Interviewer: The target is GrlR, a bacterial negative regulator of the type III secretion system.

Target sequence: MEAMYGLEFVSNTSDGGYGVVVMETGRVFGGDSSFVYIGSYKVENDIVKAEVKCTNDRGFLQSIFGDMKEFNIKLEGRPQRNEFVLQGHVVENPQMKIGVKFTRRAELP

Starting minibinder: MPNAKILNAEILSEAQKRKAERVLREELGLSDEARITVDFGARRLLKNVGLARVEVEEPDGRRYQGSAIYDVDEDDDSENGLEIHPSPLRRLN

This is the structural model for those sequences.
């Protein structure tokens, strides 16, 4: 799991987007042009479960989630070394489903 | 079925295609008379995961559009191997 990943994400209620994260020691750090991602993950029985807080505190770029400045996502799925998809939903609005493709871009020092 | 078109669904078994129609009709509250078109090729993240486009036409000519996020377990051809979650529909006309 531990690496720097490129992200491609889609939602059933809006257009998708791209971002970057580092996953290390159960922690998630990253962002895109609109949001900072801070969260955690656990791996149990070859399933990763992640909870990530997304915060837009600069306000100069529009997000794919409209006017939401802060929201939380829960994701889960089976990881692979090079690319895999996690899926889940926005905690604050669970009908907003999200799929996120992780692509390993760099090893961590 | 004459009231459903399932497009670009090569990854789905026949049972999974039937589940997709059933789940979408149930979750979206569609009558049996509504025509539904589901395009699994609209946007793919992986071969087996992506976003389907959903279009609905009622017999009175009202048309709606939405989407559904899907995940197919490549090792399970049963209904349980397909997960699919629609958005609320938006009226077009």
């Amino acid at each position: 799991m531990e690496a720097m990943y490129g992200l491609e994400f889609v939602s059933n209620t809006s257009d998708g987007g791209y971002g970057v994260v580092v996953m290390e020691t159960g922690r998630v750090f990253g962002g895109d042009s609109s949001f900072v991602y801070i969260g955690s993950y656990k791996v149990e029985n070859d399933i990763v479960k992640a909870e990530v807080k997304c915060t837009n505190d600069r306000g100069f770029l529009q997000s794919i989630f409209g006017d939401m400045k802060e929201f939380n996502i829960k994701l889960e799925g089976r990881p692979q070394r090079n690319e895999f998809v996690l899926q889940g939903h926005v905690v604050e609005n669970p009908q907003m489903k999200i799929g996120v493709k992780f692509t390993r871009r760099a090893e961590l020092p | 079925m004459p009231n459903a078109k399932i497009l670009n669904a090569e990854i789905l078994s026949e049972a999974q295609k039937r589940k997709a129609e059933r789940v979408l009709r149930e979750e979206l509250g569609l009558s049996d008379e509504a025509r539904i078109t589901v395009d699994f090729g609209a946007r793919r993240l992986l071969k087996n995961v992506g976003l389907a486009r959903v279009e609905v036409e009622e017999p009175d000519g009202r048309r709606y559009q939405g989407s559904a996020i899907y995940d197919v377990d490549e090792d399970d051809d049963s209904e349980n191997g397909l997960e699919i979650h629609p958005s609320p529909l938006r009226r077009l006309n």

Designer: All structures and outcomes here are model predictions, so experiments might show something different.

Interviewer: Is the binder edit R43→L expected to increase affinity for the target?

Designer: No, a decrease is expected. The binder's R43 forms a salt bridge with target E8 and rests against target V10. Leucine cannot pair with a charge, which may explain the loss, though the variant's position on the target is uncertain.

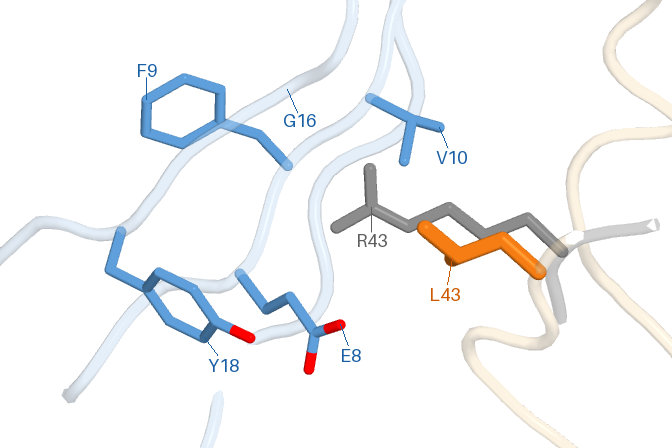
R43→L near target E8, V10 and Y18, with the old side chain gray, the new one orange and target residues blue. Each close-up shows one of several predicted models, with close polar atoms joined by dashes; only those that persist from model to model count as bonds in the text.

Interviewer: How does L45→Y affect recognition of the target?

Designer: Predicted recognition suffers badly. The binder's L45 nestles among target E8, V10, V85, G99 and K101, and hydrogen-bonds through the backbone to K101. With tyrosine, no reliable binding arrangement emerges. I suspect the ring is too bulky for that spot.

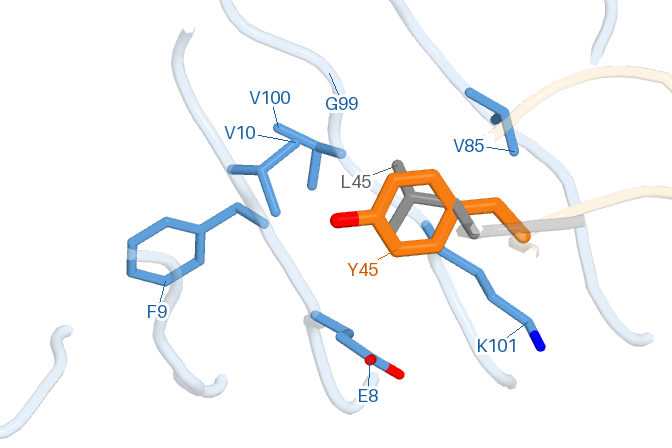
L45→Y among target E8, V10, V85, G99 and K101.

Interviewer: What verdict would you give I69→L/D71→S?

Designer: Favourable; predicted binding goes up, and this becomes the baseline. Both edits lie on one binder strand. L69 keeps isoleucine's contacts with target K97 and I98 and also reaches G99. S71 retains the hydrogen bond to target Q87 with less bulk and no charge. Either edit, or both, could be responsible.

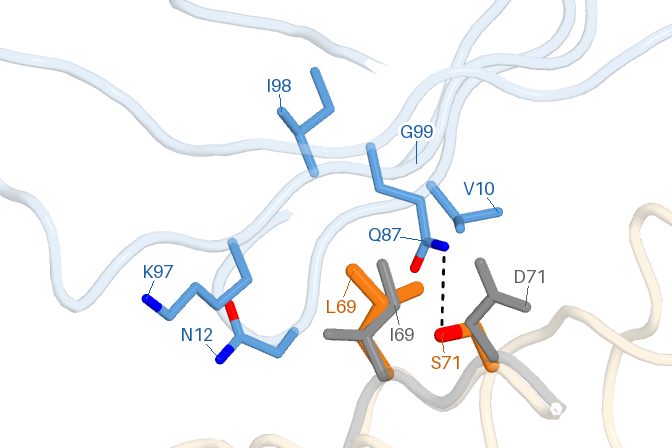
I69→L/D71→S beside target Q87, K97, I98 and G99.

Interviewer: Is S87→T expected to enhance or reduce affinity?

Designer: It is expected to reduce it. In the baseline, the binder's loop residue S87 hydrogen-bonds to the backbone of target N12. Threonine still touches N12 but loses that bond, and the neighbouring binder P86 loses its backbone bond to N12 too. The added methyl may disturb a close fit.

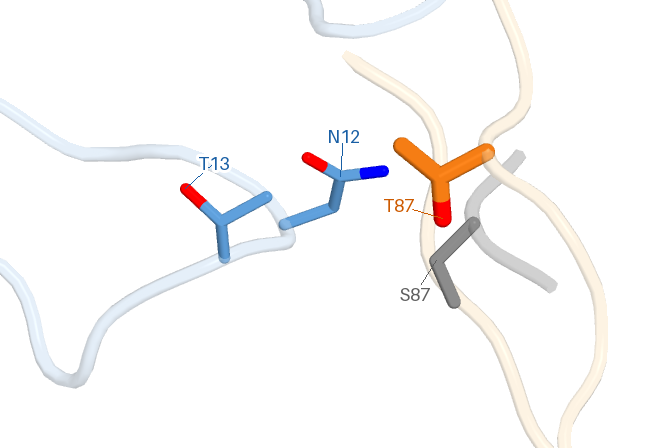
S87→T next to target N12 and T13.

Interviewer: Does R43→N/L45→K/L51→P favour or disfavour binding?

Designer: It strongly disfavours predicted binding, leaving no dependable placement on the target. Asparagine cannot make the salt bridge to target E8, lysine brings charge to leucine's largely nonpolar site, and proline interrupts a binder strand where L51 touches target V10. Any of these could contribute.

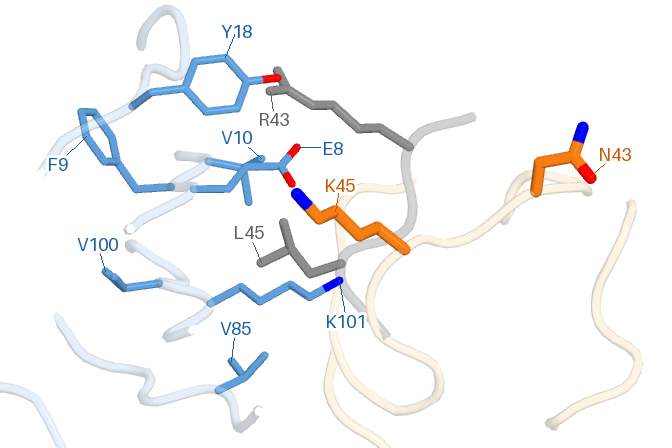
L45→K and R43→N near target E8, V10, V85 and K101, with the variant laid onto the baseline's pose.

Interviewer: Is it true that L46→F/S87→I would leave binding unaffected?

Designer: No, predicted binding drops sharply, and the complex becomes uncertain. The binder's L46 lies against target E83 and V85, where a ring may fit poorly. Isoleucine removes the S87 hydroxyl near the backbone of target N12. I can't separate the two effects.

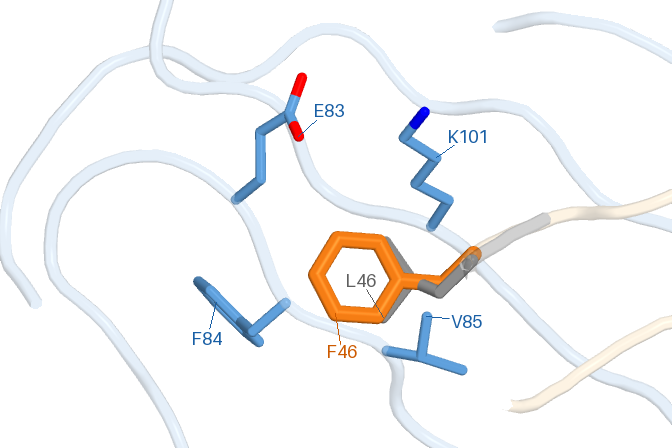
L46→F beside target E83, F84, V85 and K101.

Interviewer: Should we expect higher affinity from R43→S/L51→N?

Designer: No, lower affinity is expected. The binder's N51 trades leucine's contact with target V10 for a hydrogen bond to the backbone of target S11, and binder L69 gains contact with target N12. But S43 has no lasting hold on the target. Losing the salt bridge to E8 plausibly outweighs those gains.

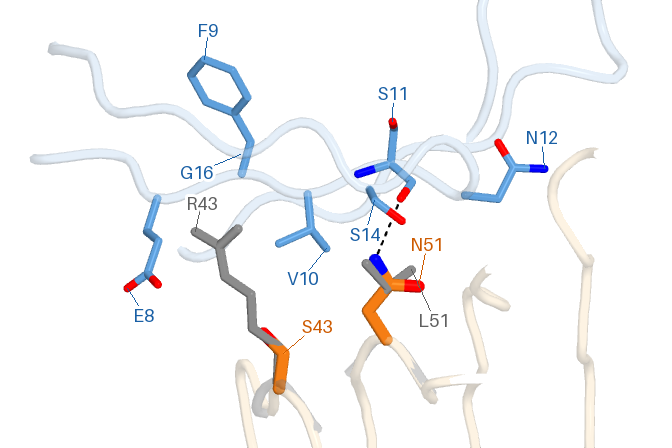
L51→N and R43→S near target E8, V10, S11 and N12.

Interviewer: Help me understand what H85→M does to recognition.

Designer: Recognition suffers in the prediction. The binder's H85 leans on target K97 and makes a backbone hydrogen bond to target N12, whereas methionine only grazes target Q87. Binder P86 and S87 lose their bonds to N12 as well, although R43 gains one to the backbone of target D15. Histidine seems to hold this stretch in place.

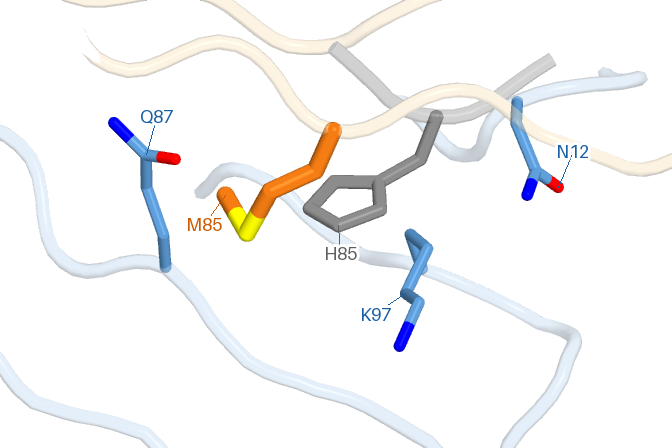
H85→M with target N12, Q87 and K97.

Interviewer: What is your verdict on Y70→W?

Designer: Favourable; predicted binding rises, and the edit joins the baseline. Tyrosine and tryptophan alike only brush target Q87 from this binder strand, so the contacts don't explain the gain.

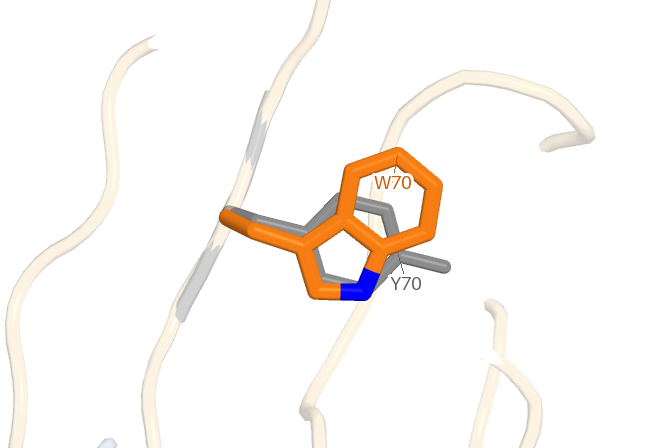
Y70→W, with no target residue close enough to be drawn.

Interviewer: Would L45→K/L46→Y/L69→I be affinity-enhancing or affinity-reducing?

Designer: It is expected to be strongly reducing, with no trustworthy complex. The binder's L45 site again receives a charge, and a ring replaces L46 against target E83, F84 and V85. Position 69, beside target K97, I98 and G99, reverts to isoleucine. The starting design tolerates that residue, so the other edits are likelier causes.

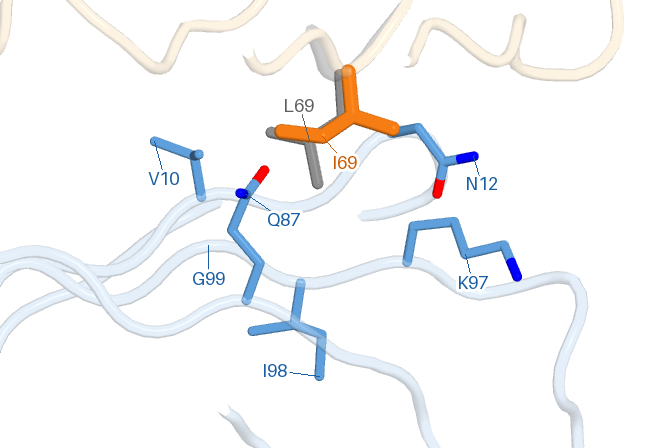
L69→I near target K97, I98 and G99, with the variant laid onto the baseline's pose.

Interviewer: Comment on whether L45→I favours binding.

Designer: It heavily disfavours binding in the model. The binder's I45 keeps the contacts with target E8, V10, V85 and K101, including the backbone bond, and loses only G99. That is a small visible change for so large a drop. Isoleucine branches nearer the backbone than leucine, so I infer that shape matters here as well as hydrophobicity.

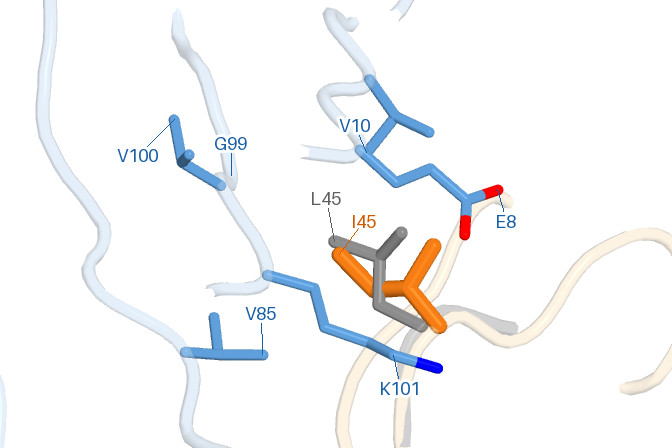
L45→I among target E8, V10, V85, G99 and K101.

Interviewer: Would binding be unaffected by L69→E/S71→T/H85→Q?

Designer: No, it is predicted to fall steeply, and the binder finds no convincing position. Glutamate puts a charge where binder L69 meets target K97, I98 and G99. Threonine adds bulk by target Q87, and glutamine replaces the ring resting on K97. Offering that lysine an acidic partner doesn't rescue this combination.

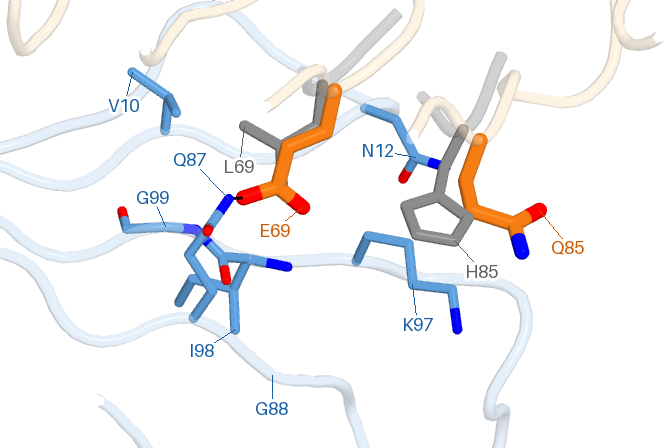
L69→E and H85→Q near target N12, K97, I98 and G99.

Interviewer: Is V49→Y expected to increase affinity?

Designer: No, a decrease is expected. The binder's V49 touches target V85. Tyrosine also reaches target G99 and Q87, hydrogen-bonding to the latter, and binder L69 picks up target V10. Meanwhile, binder L45 loses G99, S71 loses its bond to Q87, and H85 loses its bond to target N12. The ring appears to win contacts at its neighbours' expense.

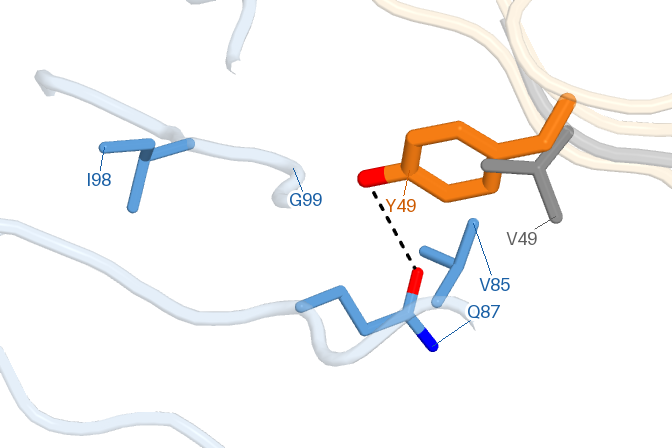
V49→Y against target V85, Q87 and G99.

Interviewer: What effect does L46→D/L51→Q/P88→A have on recognition?

Designer: Predicted recognition improves, making this the baseline. The binder's L51 by now only skims target S11 and N12, whereas Q51 lies on target V10 and hydrogen-bonds to the backbone of S11 and S14. Binder D46 keeps target V85 but gives up E83 and F84, and A88 loses proline's faint touch on target T13.

Elsewhere, binder R43, V49 and L69 gain contact with target G16, Q87 and N12, respectively. Glutamine's amide suits exposed backbone and is a tempting explanation, but no step tests it alone.

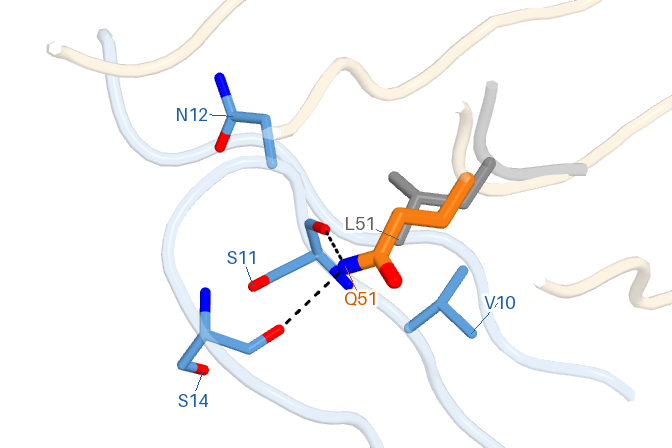
L51→Q beside target V10, S11, N12 and S14.

Interviewer: What verdict would you give L45→Y on this baseline?

Designer: Very unfavourable; predicted binding falls a long way. The binder's L45 now touches target V100 along with its earlier partners, and tyrosine again yields no credible complex. The improvements elsewhere apparently don't make room for a ring.

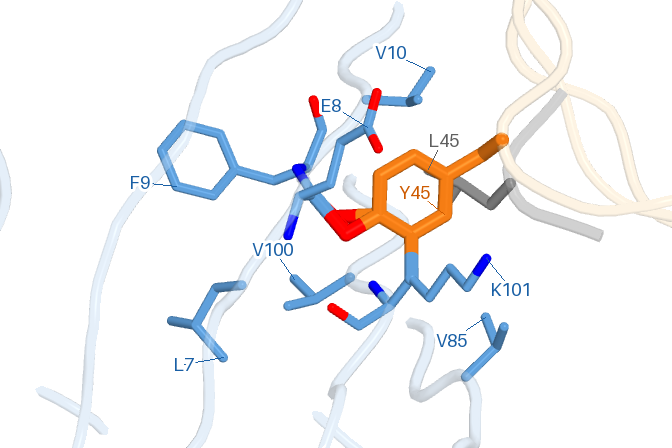
L45→Y near target E8, V10, V85, V100 and K101.

Interviewer: Is L45→G expected to enhance or reduce affinity?

Designer: It is expected to reduce it greatly, and the binder's placement is unclear. Glycine could in principle keep the backbone bond to target K101, but has no side chain to cover target V10 and V85. It may also loosen the binder's strand.

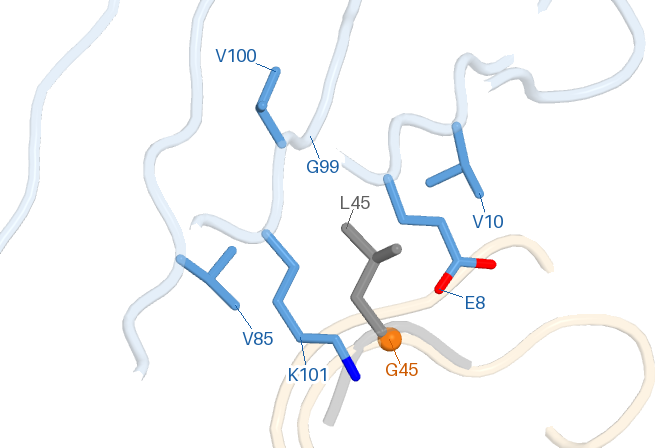
L45→G near target V10, V85 and K101, with the variant laid onto the baseline's pose.

Interviewer: Does L45→N favour or disfavour binding?

Designer: It strongly disfavours predicted binding, again without a settled complex. Asparagine branches at the same point as leucine, but its polar amide is a poor partner for target V10 and V85. A similar outline seems insufficient without the nonpolar surface.

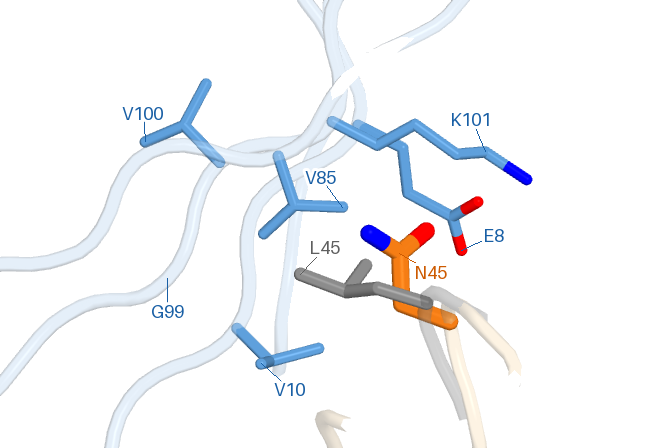
L45→N near target V10, V85 and G99, with the variant laid onto the baseline's pose.

Interviewer: Is it true that R43→E/L45→I would leave binding as it is?

Designer: No, a large drop is predicted. The binder's E43 keeps target V10 but loses the salt bridge to E8, the contact with G16 and a hydrogen bond to Y18. It may also repel E8. Binder I45 loses target V85 and gains F9, while binder V49 loses target Q87 and L69 gains S11. Since L45→I alone causes a large predicted drop earlier, glutamate's share is unclear.

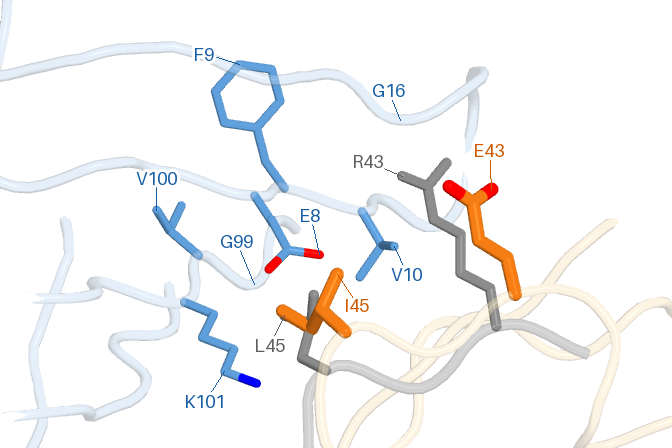
L45→I and R43→E near target E8, F9, V10 and G16.

Interviewer: Is S67→D expected to increase affinity?

Designer: No, essentially no change is expected, and the baseline stays. Aspartate sits against target N12, which the binder's serine hardly reaches. Binder S87 also gains contact with N12 while L69 loses it, so the changes may simply cancel.

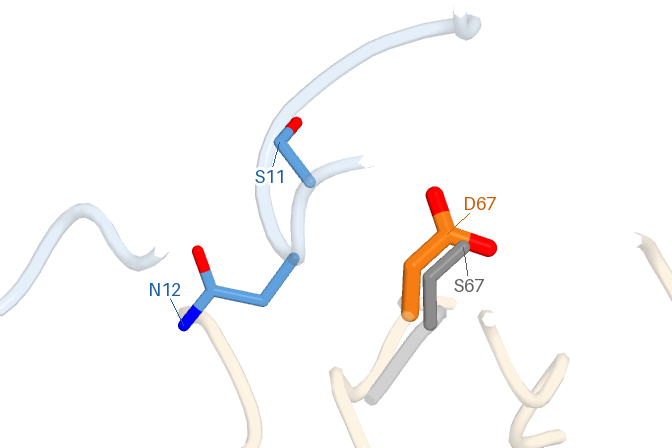
S67→D next to target S11 and N12.

Interviewer: Which design comes out best overall?

Designer: The one carrying L46→D/L51→Q/I69→L/Y70→W/D71→S/P88→A. It is predicted to bind far better than the starting design, and its modelled interface is confident.

Final sequence: MPNAKILNAEILSEAQKRKAERVLREELGLSDEARITVDFGARRLDKNVGQARVEVEEPDGRRYQGSALWSVDEDDDSENGLEIHPSALRRLN

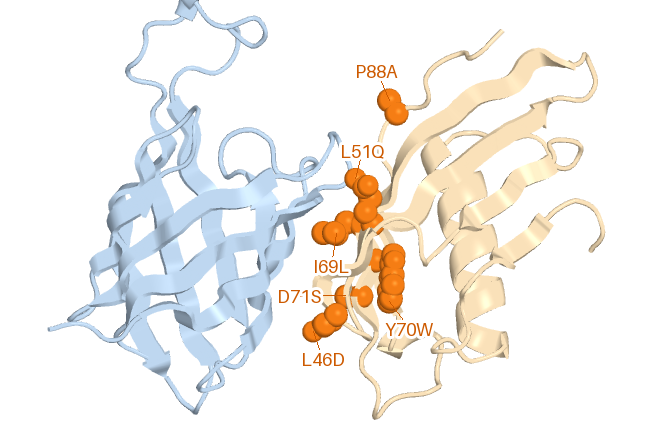
The whole final complex, with the target pale blue, the binder pale orange and side chains that differ from the start as orange spheres.

Interviewer: So what does this target want from a binder?

Designer: The predictions favour leucine at binder position 45 above all, fitted among target E8, V10, V85 and G99 through K101, with a backbone bond to K101. Bulkier, smaller, polar and differently branched replacements all fare much worse. Nearby, they favour arginine at 43, reaching target E8 and Y18.

Across target V85, Q87, K97 and I98, the preferred binder has a compact valine at 49, leucine at 69 and a small hydrogen-bonding serine at 71. Along the target's loop around N12, it offers backbone hydrogen bonds through Q51, H85, P86 and S87. Support for D46, Q51, L69, S71 and A88 comes only from combined edits, and the benefit of W70 is unexplained.

The predictions argue against removing the positive charge at binder position 43, replacing H85 with methionine, or adding bulk at 49 or 87. On this surface, an extra contact seems worth little if it displaces those already holding the binder in place.